Interviewer: The target is a DUF309 domain-containing protein from Planctomycetota.

Target sequence: MAENTRWRHALDLFNSGYAWEAHEAWESFWNALGRTTPEAQFVQGLIHLAAAGVKIREGKPQGVSRHTKRARELLGDLTAANPGGALGLAPESVSAVLAELEKSTPECWHTSRTPVVRVLDAPLRLAE

Starting minibinder: QLTEEEWEREMGPLAYDRFMEILEKHGGDAEATLREFKEYANRYYKHAIRLYELAKKLLRQLQ

All structures and binding outcomes here are computed, not measured in a laboratory.

The first step is E24D, in the binder's second helix, where Glu24 has no steady contact with the target. What's it likely to do to binding?

Designer: Likely enhance it, so this variant becomes the incumbent, the design to beat. Asp24 makes no lasting contact either. Elsewhere, binder Glu8 gains a hydrogen bond to target His48, so the effect may be indirect, but the contacts at position 24 don't explain it.

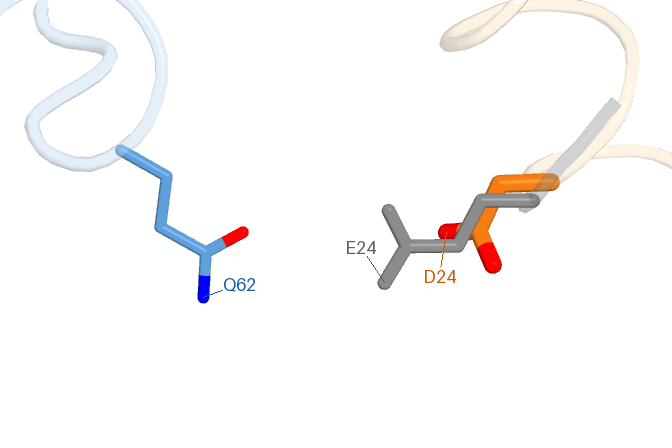
E24D with target Gln62, showing the old side chain in gray, the new one in orange and the target residue in blue. Throughout, dashed lines are the polar contacts of just the one model drawn; some don't hold up in repeat predictions, and the text doesn't count them.

Interviewer: Glu10, in the binder's first helix, only grazes target Arg35. Is the prediction gain, loss or no change from E10K?

Designer: Loss, so Glu10 stays. Lys10 brushes Arg35 just as lightly. Placing a positive charge near that arginine may be unfavorable, though the contacts show no clear cause.

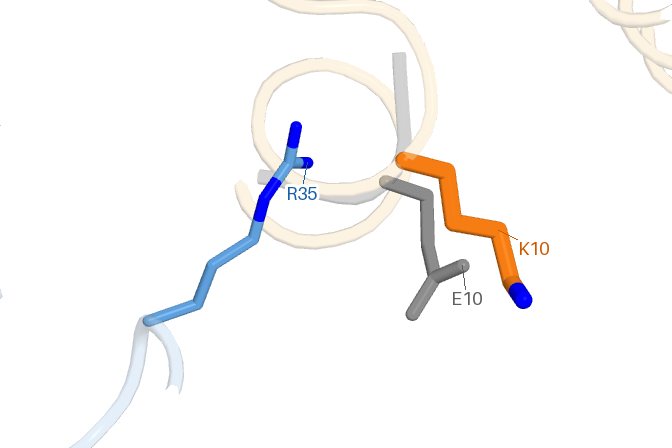
E10K with target Arg35.

Interviewer: In the same helix, binder Glu8 hydrogen-bonds to target Gln44 and His48, rests against His48, and forms salt bridges with Arg66 and Arg70. In which direction does E8A push predicted binding?

Designer: Sharply downward, and the incumbent stands. Ala8 has no steady hold on the target. Binder Glu5 picks up a hydrogen bond to target Gln44 but stops packing against Arg70, and binder Pro13 loses contact with target Trp30. Alanine presumably lacks both the reach and the charge to engage this polar cluster.

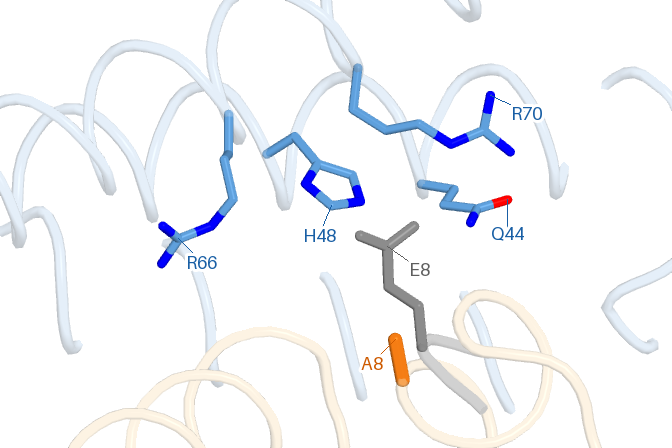
E8A with target Gln44, His48, Arg66 and Arg70.

Interviewer: Asp17, in the binder's second helix, forms a salt bridge with target Lys55 and lies against His67. Is D17Q predicted to raise, lower or preserve binding?

Designer: Lower it greatly, so Asp17 stays. The variant has no reliably predicted bound arrangement, which leaves its contacts unknown. Glutamine is both neutral and longer, and either difference could matter beside that lysine.

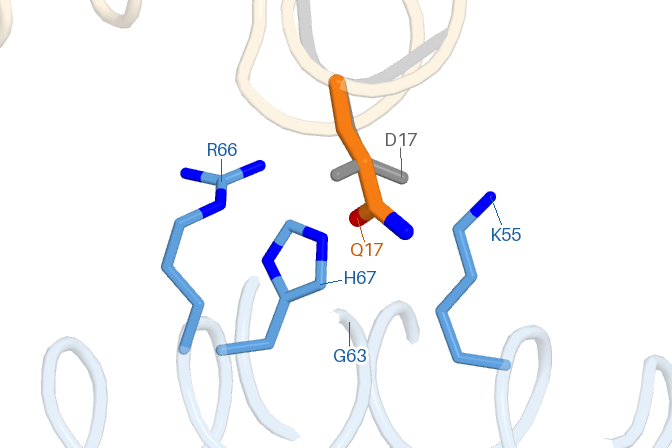
D17Q laid onto the incumbent's pose, with target Lys55, Gly63, Arg66 and His67.

Interviewer: Glu5, in the binder's first helix, packs against target Arg70 and forms a salt bridge with it, but also sits near the target's negative Glu73. Is modelled binding preserved in the E5R variant?

Designer: Preserved and improved, so E5R joins E24D in the incumbent. Arg5 still lies against Arg70, despite their like charges, and forms a salt bridge with Glu73. Binder Arg9 gains contact with target Thr36, while binder Glu8 loses its bridge to target Arg66. Binder Arg50 also no longer sits close to target Arg35. Removing the repulsion with Glu73 may be the benefit; this step alone can't show that the new bridge matters.

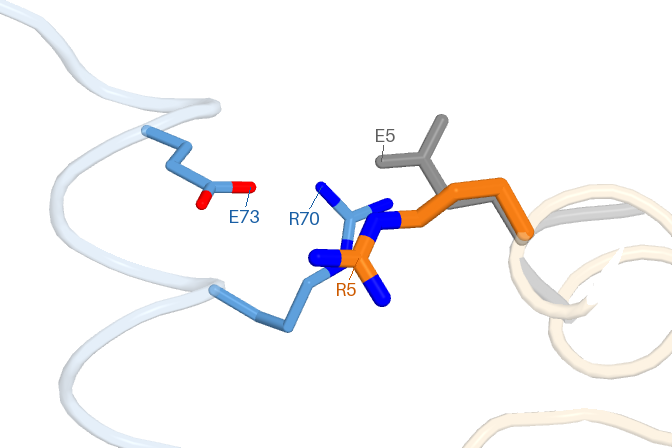
E5R with target Arg70 and Glu73.

Interviewer: Binder Glu8 now hydrogen-bonds to target Gln44, touches His48 and Arg70, and keeps its salt bridge to Arg70. Should I expect E8A on this background to leave binding intact, or change it?

Designer: Expect a change, much for the worse. Ala8 again makes no stable contact, and binder Arg9 loses touch with target Thr36. Glu8 stays, and its polar network appears important even without the bridge to target Arg66.

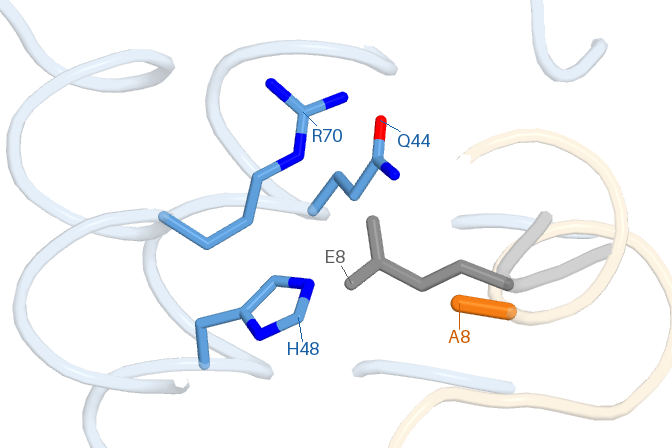
E8A with target Gln44, His48 and Arg70.

Interviewer: In this incumbent, binder Asp17 forms salt bridges with target Lys55 and Arg66 and leans on His67. What's D17N likely to do to binding?

Designer: Likely diminish it severely, so it is dropped. The variant's placement on the target is too uncertain to describe contacts. Asparagine is close to aspartate in size but neutral, which suggests that the charge matters beside these two basic residues.

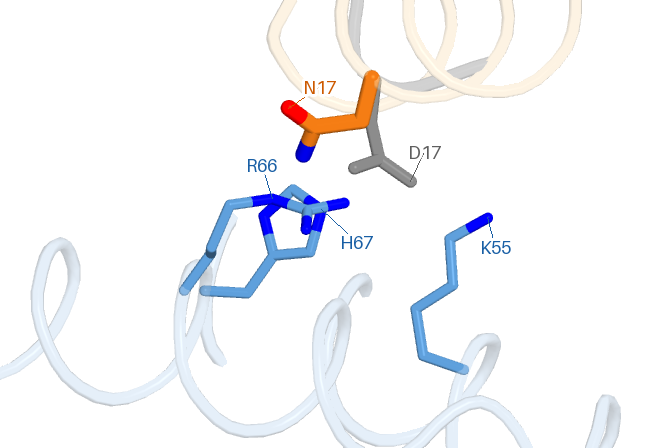
D17N laid onto the incumbent's pose, with target Lys55, Arg66 and His67.

Interviewer: One helical turn along, binder Glu21 forms salt bridges with target Lys55 and Lys60, packs against Lys60, and sits near the like-charged Glu58. Predicted gain, loss or no change from E21D?

Designer: Essentially no change, and the incumbent keeps Glu21. Asp21 pairs with target Lys55 and Arg66. With several positive groups nearby, the shorter acid seems able to trade one partner for another.

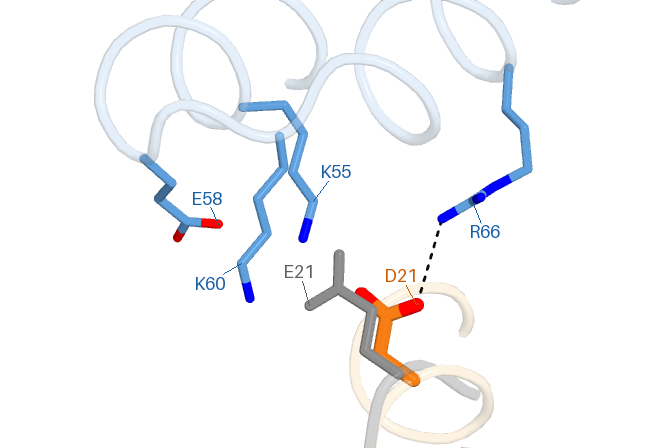
E21D with target Lys55, Glu58, Lys60 and Arg66.

Interviewer: Back to binder Asp17, paired with target Lys55 and Arg66 and touching His67. In which direction does D17E push computed binding?

Designer: Steeply downward, so Asp17 remains. Yet Glu17 keeps both salt bridges, packs against all three residues and hydrogen-bonds to His67, so the local contacts don't explain the drop. Elsewhere, binder Glu8 loses its hydrogen bond to target Gln44, and binder Arg9 its contact with target Thr36. Perhaps the extra methylene shifts how the binder sits. Charge alone doesn't appear to be enough here.

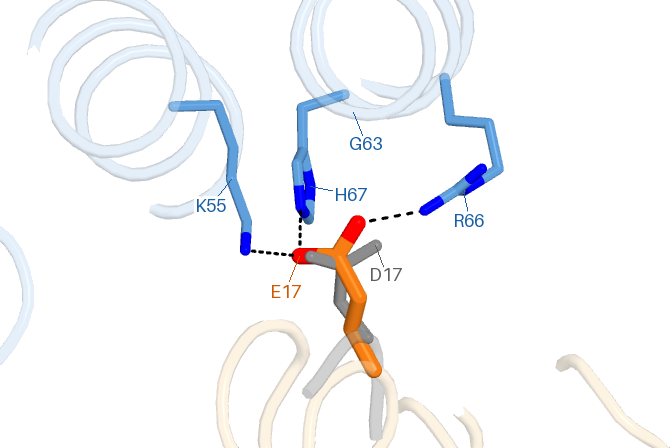
D17E with target Lys55, Gly63, Arg66 and His67.

Interviewer: Arg9, in the binder's first helix, lies against target Trp30, Arg35 and Thr36, with a backbone hydrogen bond to Arg35. Does R9K raise, lower or preserve predicted binding?

Designer: It lowers it, and Arg9 stays. Lys9 keeps the backbone bond and the Trp30 contact, but packs against target Gln44 in place of Arg35 and Thr36. The charge is unchanged, so arginine's longer reach and broad, flat tip may suit that target loop better.

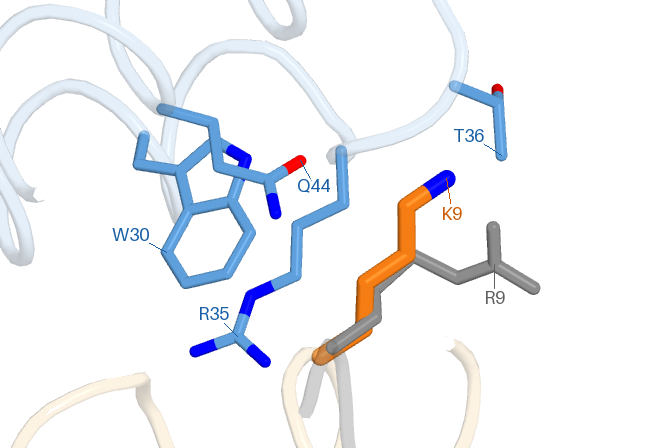
R9K with target Trp30, Arg35, Thr36 and Gln44.

Interviewer: Leu14, in the binder's second helix, nestles among target Trp20, His23, Ala51 and Val54. Is binding predicted to be preserved with L14M?

Designer: Preserved and improved, and the mutation enters the incumbent. Met14 touches the same residues. Binder Pro13 gains contact with target Gln44, while binder Arg9 loses contact with target Trp30. Unbranched, flexible methionine may fit this largely hydrophobic patch more comfortably than leucine.

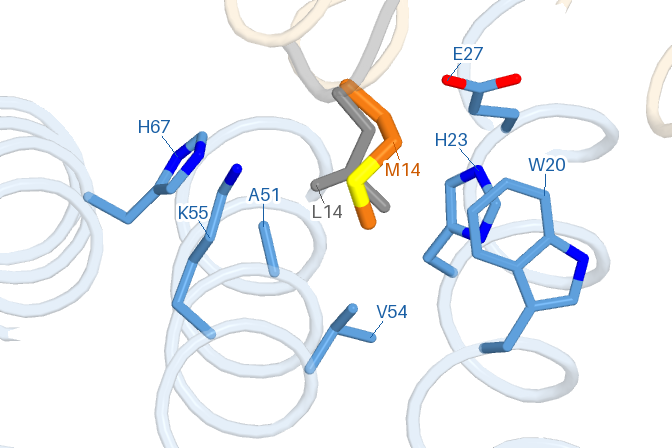
L14M with target Trp20, His23, Glu27, Ala51, Val54, Lys55 and His67.

Interviewer: Binder Arg5 rests against the like-charged target Arg70 and pairs with Glu73. Should I expect R5F to leave binding intact, or change it?

Designer: Expect it to stay about intact, so the incumbent stands. Phe5 packs against Arg70, with neither the salt bridge nor the repulsion. Binder Asp17 gains packing against target Lys55, while binder Glu8 and Pro13 lose their contacts with target Gln44. The gains and losses may cancel, and the Glu73 bridge looks dispensable.

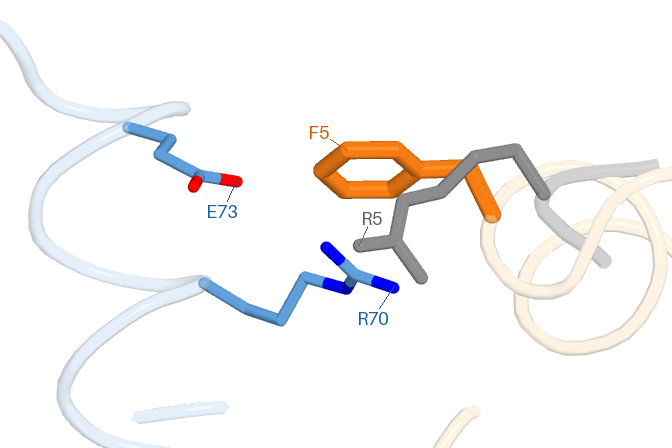
R5F with target Arg70 and Glu73.

Interviewer: Binder Glu10 now has a backbone hydrogen bond to target Arg35. Gain, loss or no change in modelled binding from E10Q?

Designer: No real change, and Glu10 is retained. Gln10 makes the same backbone bond. Taken with E10K, this suggests that the position needs no negative charge, although a positive one may be unwelcome.

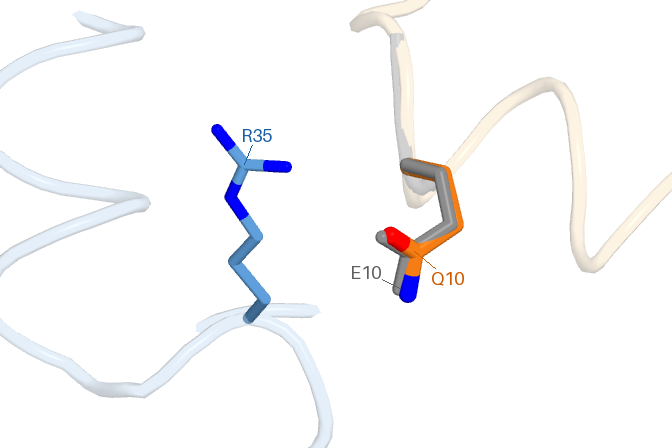
E10Q with target Arg35.

Interviewer: Binder Arg5 still touches target Arg70 and bridges to Glu73. In which direction does R5V push predicted binding?

Designer: Nowhere much; it stays put, as does the incumbent. Val5 also packs against Arg70. Since arginine, phenylalanine and valine fare alike, the earlier gain from E5R probably owes more to removing glutamate than to adding arginine.

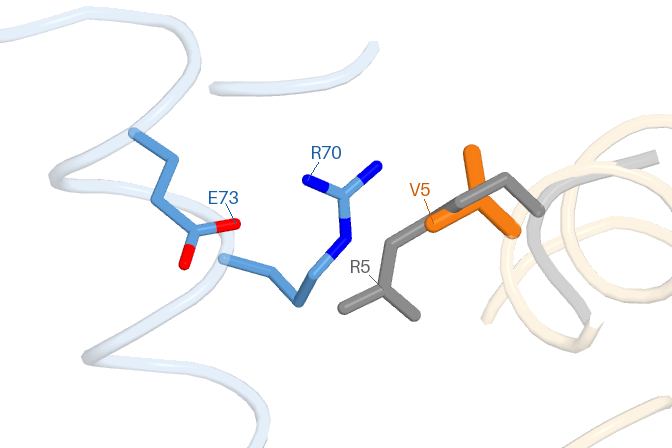
R5V with target Arg70 and Glu73.

Interviewer: Binder Glu21 has its salt bridges to target Lys55 and Lys60, close to Glu58. Is computed binding preserved in the E21I variant?

Designer: No, it's reduced, and Glu21 stays. Ile21 only skims target Lys55 and Arg66, and binder Arg18 is no longer near target Lys60. Easing the like-charge encounters apparently doesn't make up for losing the salt bridges.

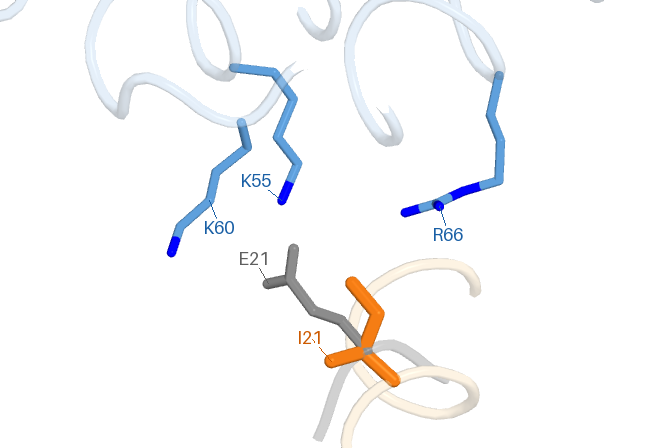
E21I with target Lys55, Lys60 and Arg66.

Interviewer: E21W replaces that same binder glutamate, paired with target Lys55 and Lys60, with a large aromatic residue. Is it expected to raise, lower or preserve binding?

Designer: Lower it substantially, so it is discarded. Trp21 lies against Lys60 but forms no salt bridges. Lost charge pairing is again the likely cause, and a bulky ring among charged side chains may add to the cost.

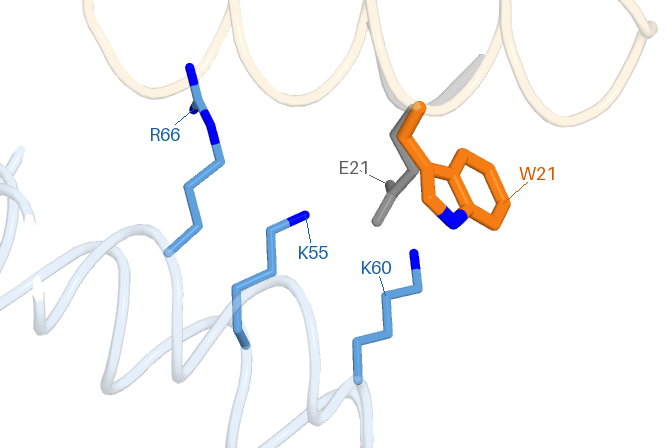
E21W with target Lys55, Lys60 and Arg66.

Interviewer: Which design comes out best overall?

Designer: The one carrying E5R/L14M/E24D. It is predicted to bind far better than the starting design, and its interface is modelled with confidence.

Final sequence: QLTEREWEREMGPMAYDRFMEILDKHGGDAEATLREFKEYANRYYKHAIRLYELAKKLLRQLQ

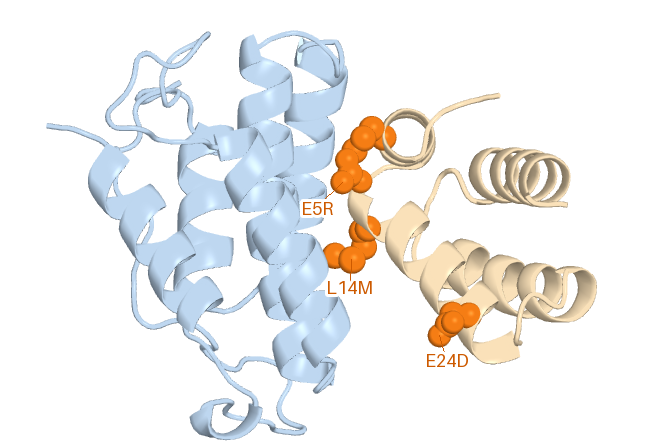
The whole final complex, with the target in pale blue, the binder in pale orange and the E5R/L14M/E24D side chains as orange spheres.

Interviewer: What does this target want from a binder?

Designer: The predictions favor a nonpolar center flanked by well-placed acids. In the center, binder Pro13 meets target Trp30, Gln44, Ile47 and His48. Beside it, position 14 does better with methionine than leucine against target Trp20, His23, Ala51 and Val54. Binder Tyr44 and Tyr45 also cover target Trp20, and binder Arg18 pairs with target Glu58, though these positions, like Pro13, are untested.

Among the binder's acids, the predictions favor glutamate at 8, reaching target Gln44, His48 and Arg70, and specifically aspartate at 17, facing target Lys55, Arg66 and His67. Either acid serves at 21, beside target Lys55. At 9, arginine is preferred to lysine against the target's Arg35 and Thr36 loop. Position 5 accepts arginine, phenylalanine or valine, and position 10 glutamate or glutamine. Aspartate is favored at 24, for no evident direct reason.

The predictions argue against glutamate at 5, lysine at 10 and hydrophobic residues at 21. The heaviest predicted costs come from tryptophan at 21, trimming Glu8 to alanine, and neutralizing or lengthening Asp17.